Substitutions in an antibody Fv against a Ruminococcus Smr domain

The target is the Smr domain from Ruminococcus: MYSRTIDLHGMTVAEARRAMLALLKSCPASVREIEVIHGSHSGQALLRYVRVELKHPRISRKILGLNNGVTILELK

The starting Fv, with heavy and light chains each numbered sequentially: VH: QLQLQESGPGLVKPSETLTLTCTVSGGSVSSKNSAWVWIRQPPGKGLEWIGHISYNGYTNYNPSLKSRVTVSVDTSKNQFSLKLNSVAATDTALYYCARASKISSSWAIDIWGQGTLVTVSS VL: QSALTQPASVSGSPGQSITISCTGTSSNIGGFDDVSWYQQHPGKAPELMIYKVSERPSGVSDRFSGSKSGNTASLTISGLQAEDEADYYCSSADFDNNIVFGGGTKLTVL

A model of the two together, with the target as the first chain:
């Protein structure tokens, strides 16, 4: 399986940070992308966290695409 | 083979509403991992994104046009449309409809219509 | 002005390599890999040449290559041919999912 999806809607940034780091830690090397659903309608805290603040050694690229509620993380 | 064809008026008077329609053939406007895009190019100038609507209904518009623009989908006719209110001479341009699709883990505008010239003149 | 800065024109001779630059900010090219390049011949619609910084769609010659460093993306065309004479636009998504274009570069093959 090359991809995973995680839905951060309704989380605080602190909750989202914990969820994302846990996912990145547990993700098998065969997983090459994570689709992160974070929304855009109720402020931009989650969007900013995922797109700007989130850093991790496995993340090789961030792809925004044309869907402003989603960010794609390409993994090493 | 997916193809896109713009249709609409070639001449619109100032202050009126410009409506353009793009007919999708060889594919579905509801296709997963697609977004339907409007782009314009004033004569002799560069490309300007107007707005788009994704297959799951998310819209995004150029901030400079946002107050005047609506992009919509008509699944029964397999079309998507642009509505631009209160046009002025500066809205004179070649208007393209286009498809953006997810390619691997990325999005790109991979299919373009031929473009239709719209002149705003009294 | 355009959100992405390109030179207005570049030129080269048949067989040479040329590079077209596209400079943005950390909110677009620097932070994200939604970078694409489009070729537009006179009177024609644009055609996708490069996506995801460096990837070629099927049917595009391997003479076209893309890269980025910091806030600047580059399109390199090797082995210039007469049919490469066209306008070239870079494009990126920005932080707010706006699609932004460069102002365009006219390539002349001398």
């Amino acid at each position: 399986m090359y991809s995973r999806t995680i839905d951060l809607h309704g989380m605080t940034v602190a909750e989202a940070r914990r969820a994302m780091l846990a996912l990145l830690k547990s993700c098998p090397a065969s997983v090459r992308e994570i689709e992160v659903i974070h929304g855009s309608h109720s402020g931009q805290a989650l969007l900013r966290y995922v797109r700007v603040e989130l850093k991790h050694p496995r993340i090789s690229r961030k792809i925004l695409g044309l869907n402003n509620g989603v960010t794609i993380l390409e993994l090493k | 083979q997916l193809q896109l064809q713009e249709s609409g008026p070639g001449l619109v008077k100032p202050s009126e509403t410009l409506t353009l329609t793009c007919t999708v053939s060889g594919g579905s406007v509801s296709s997963k991992n697609s977004a339907w895009v409007w782009i314009r190019q004033p004569p002799g100038k560069g490309l300007e994104w107007i707005g788009h609507i994704s297959y799951n209904g998310y819209t995004n518009y150029n901030p400079s046009l946002k107050s005047r623009v609506t992009v919509s989908v008509d699944t029964s006719k397999n079309q998507f449309s642009l509505k631009l209110n209160s046009v002025a001479a500066t809205d004179t341009a070649l208007y393209y409809c286009a498809r953006a699709s997810k390619i691997s883990s990325s999005w790109a505008i991979d299919i373009w219509g031929q473009g239709t010239l719209v002149t705003v003149s009294s | 002005q355009s959100a992405l800065t390109q030179p207005a024109s570049v030129s080269g001779s048949p067989g040479q390599s040329i590079t077209i630059s596209c400079t943005g900010t950390s909110s677009n090219i620097g932070g994200f890999d939604d970078v694409s390049w489009y070729q537009q011949h006179p009177g024609k619609a644009p055609e996708l040449m490069i996506y995801k910084v460096s990837e070629r769609p099927s049917g595009v010659s391997d003479r076209f290559s893309g890269s980025k460093s910091g806030n600047t993306a580059s399109l390199t065309i090797s082995g210039l041919q007469a049919e490469d004479e066209a306008d070239y636009y870079c494009s990126s998504a920005d932080f707010d999912n706006n699609i932004v274009f460069g102002g365009g570069t006219k390539l002349t093959v001398l």

Nothing here is measured, and all structures and outcomes come from computational prediction.

1. Heavy S104D with light N97S underperforms the starting design in silico. Light Asn97, in CDR-L3, hydrogen-bonds to target Arg51 and the backbone of Leu64 and Gly65. The shorter serine loses the Leu64 bond and picks up contact with Leu66. In CDR-H3, heavy Asp104 only grazes target Glu74, while heavy Ser105 switches its hydrogen bond from Glu74 to Glu33. Repulsion between the acids may contribute, but either substitution could be responsible.

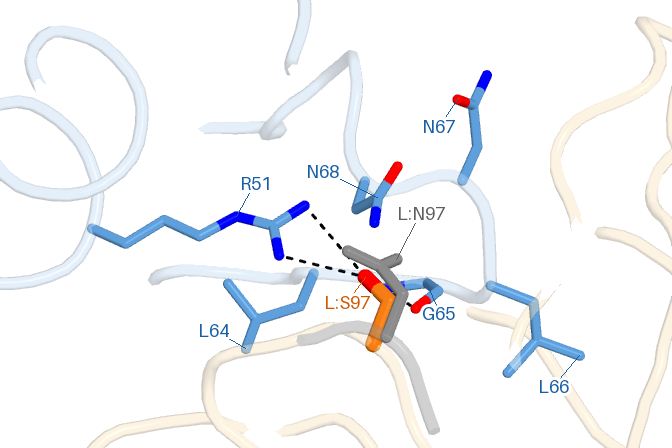
Light N97S near target Arg51 and Leu64 to Asn68, with the old side chain gray, the new one orange and the target blue. Throughout, dashed lines are the polar contacts of just the one model drawn; the discussion ignores those that don't recur across predictions.

2. Heavy H52T with light D33F gives a large predicted loss. In the current lead, still the starting design, heavy His52 in CDR-H2 rests against target Leu66 and hydrogen-bonds to its backbone. Light Asp33 in CDR-L1 lies against target Arg61 and pairs backbone to backbone with Lys62. The mutant cannot be placed reliably on the target, so its contacts are unknown.

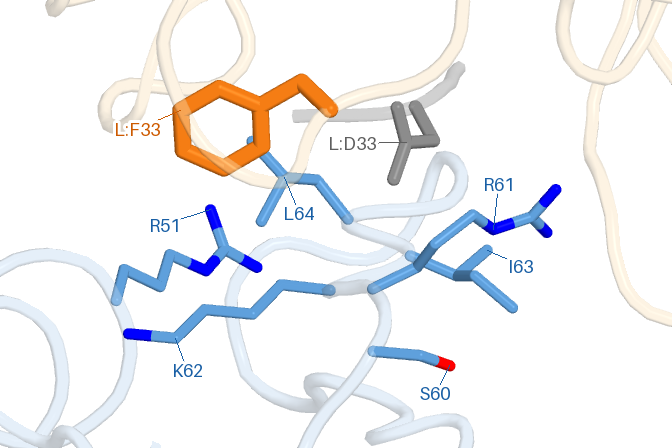
Light D33F with target Arg51 and Ser60 to Leu64.

3. Heavy S106L is computed to be unfavorable. Serine and leucine both contact target Ile63 from CDR-H3, but with leucine present, light Lys52 loses its own contact with Ile63. The larger side chain may simply displace a neighbor. A new salt bridge from light Asp33 to target Arg61 does not compensate.

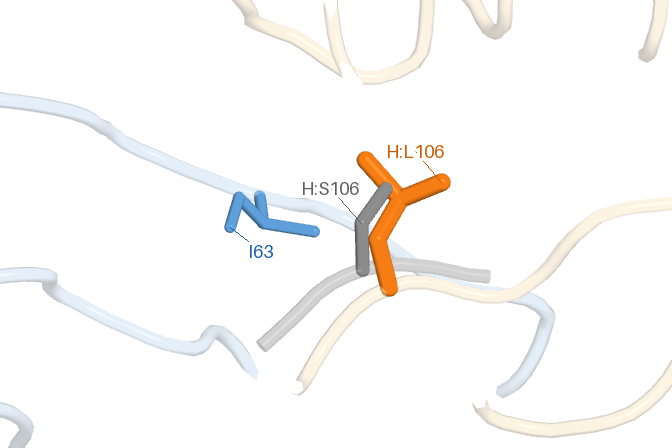
Heavy S106L beside target Ile63.

4. Light E55I/F95S is a predicted loss. Light Phe95 in CDR-L3 covers a helical patch of the target formed by Leu47, Arg48, Arg51 and Val52. Serine keeps the backbone hydrogen bond to Arg51 but gives up all that packing. Light Glu55 in CDR-L2 only brushes target Arg61 and isoleucine makes no lasting contact, so the missing ring is the likelier cause.

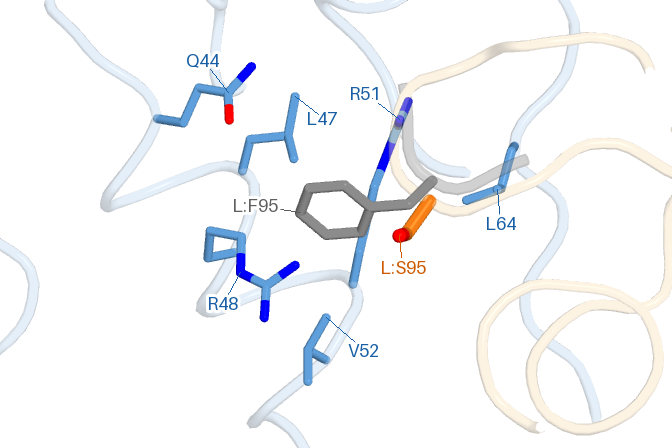
Light F95S facing target Leu47, Arg48, Arg51 and Val52.

5. Light N97W underperforms in silico. Tryptophan spreads along the target loop from Gly65 to Asn68 and keeps the Gly65 hydrogen bond, but drops those to Arg51 and Leu64. Heavy His52 also stops packing against target Leu66. The bulky ring seems to unsettle its surroundings more than its extra surface is worth.

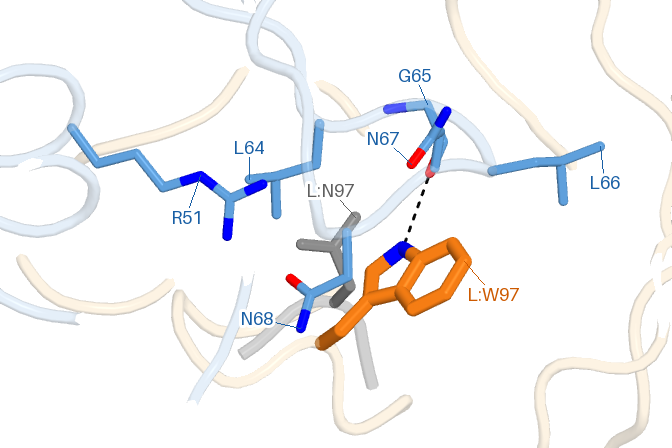
Light N97W with target Arg51 and Leu64 to Asn68.

6. Light D96N makes essentially no predicted difference. Aspartate at this CDR-L3 position skims target Gln44, and asparagine skims Gln44 and Asn68. With so little contact, the charge appears to matter little. The current lead stays.

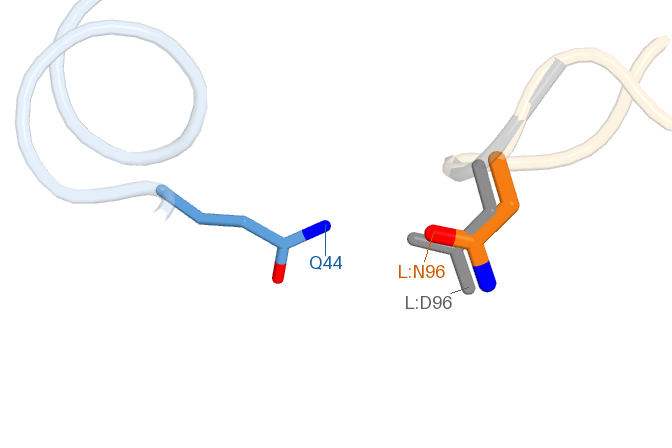
Light D96N near target Gln44.

7. Light F32L/D33P is computed to be strongly unfavorable. Light Phe32 in CDR-L1 normally nestles against target Arg51, Lys62 and Leu64, beside the backbone bond from light Asp33 to Lys62. No dependable pose emerges for the mutant. Proline lacks an amide hydrogen and restricts the backbone, so it could spoil that pairing, though losing the aromatic ring may also matter.

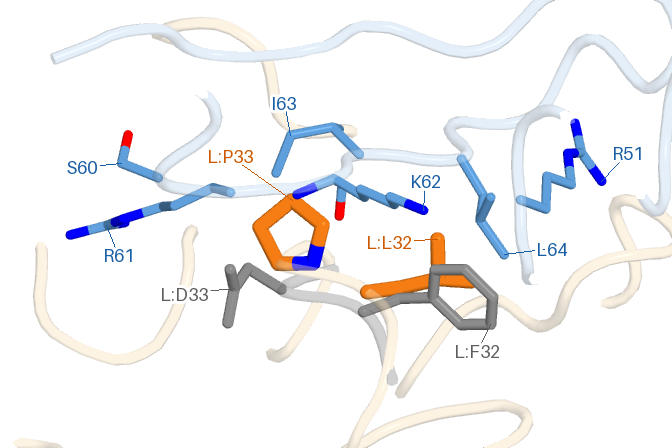
Light F32L/D33P laid onto the earlier design's pose, with target Arg51 and Ser60 to Leu64.

8. Heavy S105N with light D33T brings a predicted loss. The substitutions replace the serine that hydrogen-bonds to target Glu74 and the acid beside target Arg61. The modelled complex is too uncertain to show what asparagine or threonine does instead, or which is at fault.

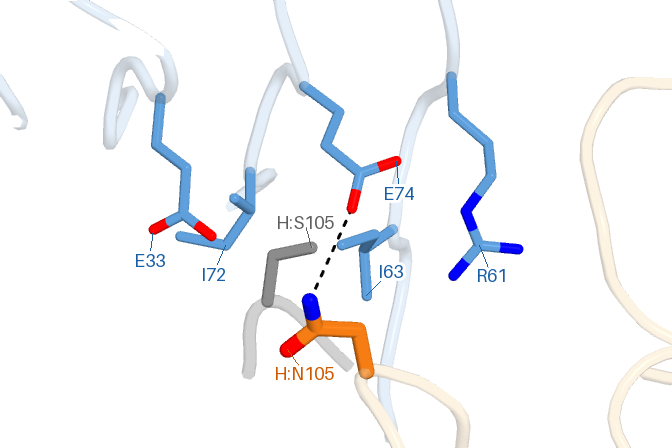
Heavy S105N with target Glu33, Arg61, Ile63, Ile72 and Glu74.

9. Light K52R/N97S underperforms the current lead in silico. Light Lys52 in CDR-L2 forms a salt bridge with target Glu74 while sitting close to the like-charged Arg61. Arginine keeps both features but loses the Ile63 contact and the backbone hydrogen bond to Arg61, perhaps because its broad head fits less well. Light Ser97 again lacks the bond to target Leu64, and the two effects cannot be separated.

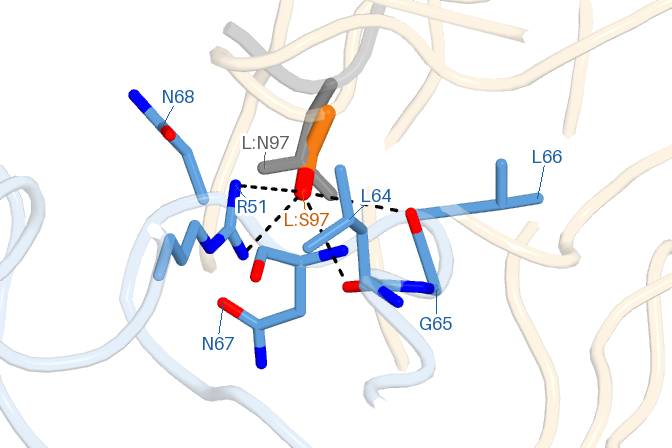
Light N97S beside target Arg51, Leu64, Gly65, Leu66 and Asn68.

10. For heavy S105N with light G31Y, the predicted loss is large. Heavy Ser105 bonds to target Glu74 in the current lead, and light Gly31 in CDR-L1 hardly reaches target Lys62. The mutant has no trustworthy pose, so contacts cannot explain the result. Tyrosine may be hard to accommodate, and heavy Asn105, shared with mutant 8, is also suspect.

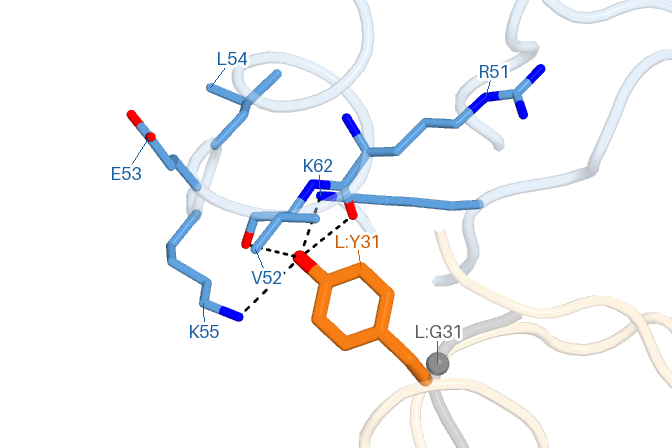
Light G31Y with target Arg51 to Lys55 and Lys62.

11. Light G31D/D94F comes out about level in silico and is not kept. Before and after, light position 31 only grazes target Lys62, and light position 94 only grazes Leu64. Light Asn97 loses its bond to the target Leu64 backbone without an overall penalty, which suggests that this bond alone does not explain the earlier losses at that position.

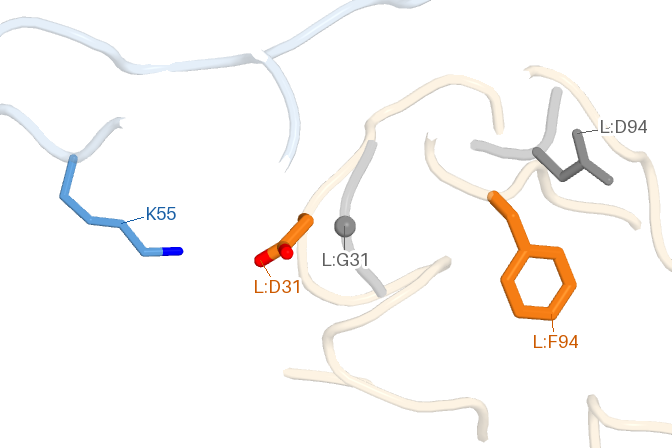
Light G31D/D94F with target Lys55.

12. Light F95Y is computed to be neutral, leaving the current lead in place. Tyrosine retains packing with target Leu47 and Val52 and the backbone bond to Arg51, though it no longer packs against Arg48 or Arg51. Set beside mutant 4, this suggests that covering the helix's hydrophobic residues is the ring's main job.

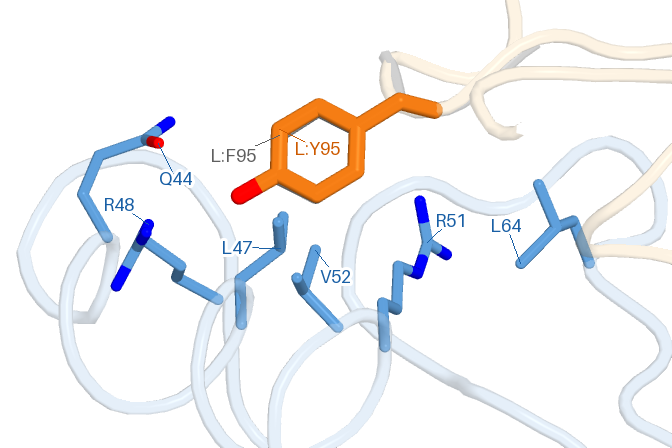
Light F95Y facing target Leu47, Arg48, Arg51 and Val52.

13. Light A93L yields a predicted gain and becomes the current lead. Alanine in CDR-L3 scarcely reaches target Leu64 and Gly65, whereas leucine packs against both and Leu66, plausibly filling a gap along this nonpolar stretch. Light Phe95 and Lys52 give up some packing. The salt bridge from light Asp33 to target Arg61 forms too, but it also appears in neutral and losing mutants, so it is unlikely to be the cause.

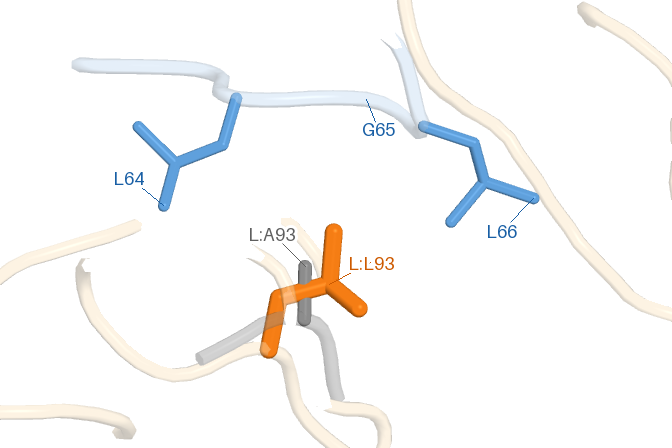
Light A93L beside target Leu64, Gly65 and Leu66.

14. Heavy S105R with light D96N outperforms the current lead in silico, and both are carried forward. Heavy Ser105 hydrogen-bonds to target Glu33 in that lead. Arginine turns this into a salt bridge and lays its long side chain against Ile72, a good chemical match for a surface mixing acidic and hydrophobic groups. Light Asn96 now hydrogen-bonds to target Gln44, which aspartate only brushes. In CDR-H2, heavy Tyr58 gains contact with target His41 and Asn68, and heavy Asn60 bonds to Asn68. Since light D96N alone is neutral in mutant 6, arginine probably contributes more, although the background differs.

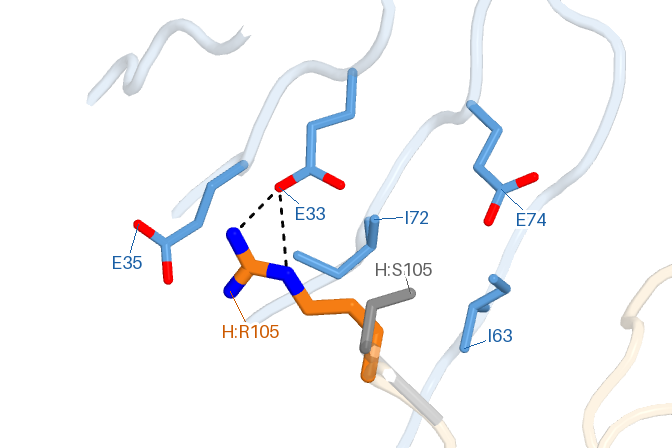
Heavy S105R with target Glu33, Glu35, Ile63, Ile72 and Glu74.

15. Heavy A35G/W107Y is computed to be favorable, and both substitutions are kept. Heavy Tyr107 in CDR-H3 covers target Gly65 and Leu66 as tryptophan does, while glycine in CDR-H1 gives up alanine's contact with Leu66. The additions lie nearby: heavy His52 and Ser54 pack against target Leu66, and Ser54 bonds to its backbone. The smaller residues may let the target loop settle toward CDR-H2, but neither can be credited alone.

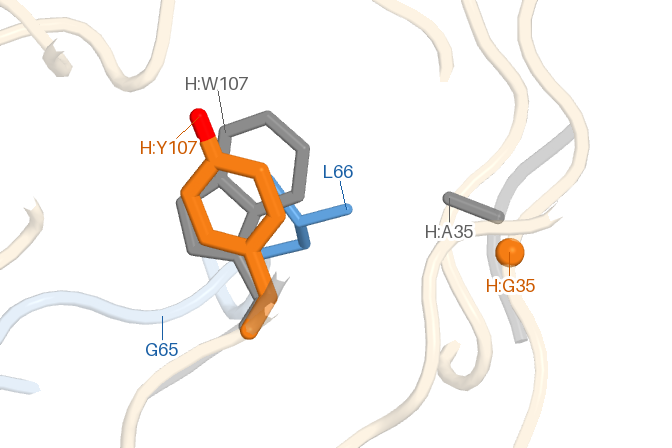
Heavy A35G/W107Y with target Gly65 and Leu66.

The best design overall is mutant 15, which carries heavy A35G/S105R/W107Y and light A93L/D96N and shows a large predicted gain over the start: VH: QLQLQESGPGLVKPSETLTLTCTVSGGSVSSKNSGWVWIRQPPGKGLEWIGHISYNGYTNYNPSLKSRVTVSVDTSKNQFSLKLNSVAATDTALYYCARASKISRSYAIDIWGQGTLVTVSS VL: QSALTQPASVSGSPGQSITISCTGTSSNIGGFDDVSWYQQHPGKAPELMIYKVSERPSGVSDRFSGSKSGNTASLTISGLQAEDEADYYCSSLDFNNNIVFGGGTKLTVL

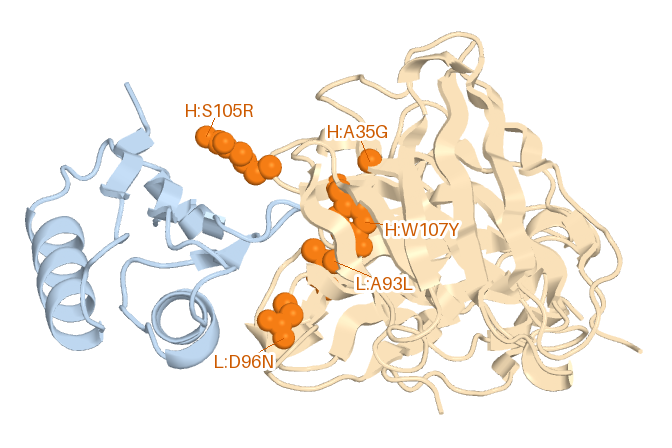
The final complex, with the target pale blue, the binder pale orange and side chains that differ from the start as orange spheres.

The predictions favor a binder that closely surrounds the target loop from Leu64 to Asn68. That means leucine at light 93, an aromatic ring at heavy 107 (tyrosine, paired with glycine at heavy 35), and polar groups for the loop's backbone, supplied by light Asp34 and Asn97 and heavy Ser54 and Tyr55.

On the target helix, they favor phenylalanine or tyrosine at light 95, over Leu47 and Val52. On the strands, they favor complementary charges: heavy Arg105 for target Glu33, light Lys52 for Glu74, and light Asp33 for Arg61, with light Phe32 and the backbone pairing to target Lys62 left intact.

They disfavor added bulk where it disturbs neighbors, as with leucine at heavy 106 or tryptophan at light 97. Replacing light Asp33 or heavy His52, or introducing serine at light 95 or 97, tyrosine at light 31 or asparagine at heavy 105, also looks risky, though that evidence comes only from paired substitutions.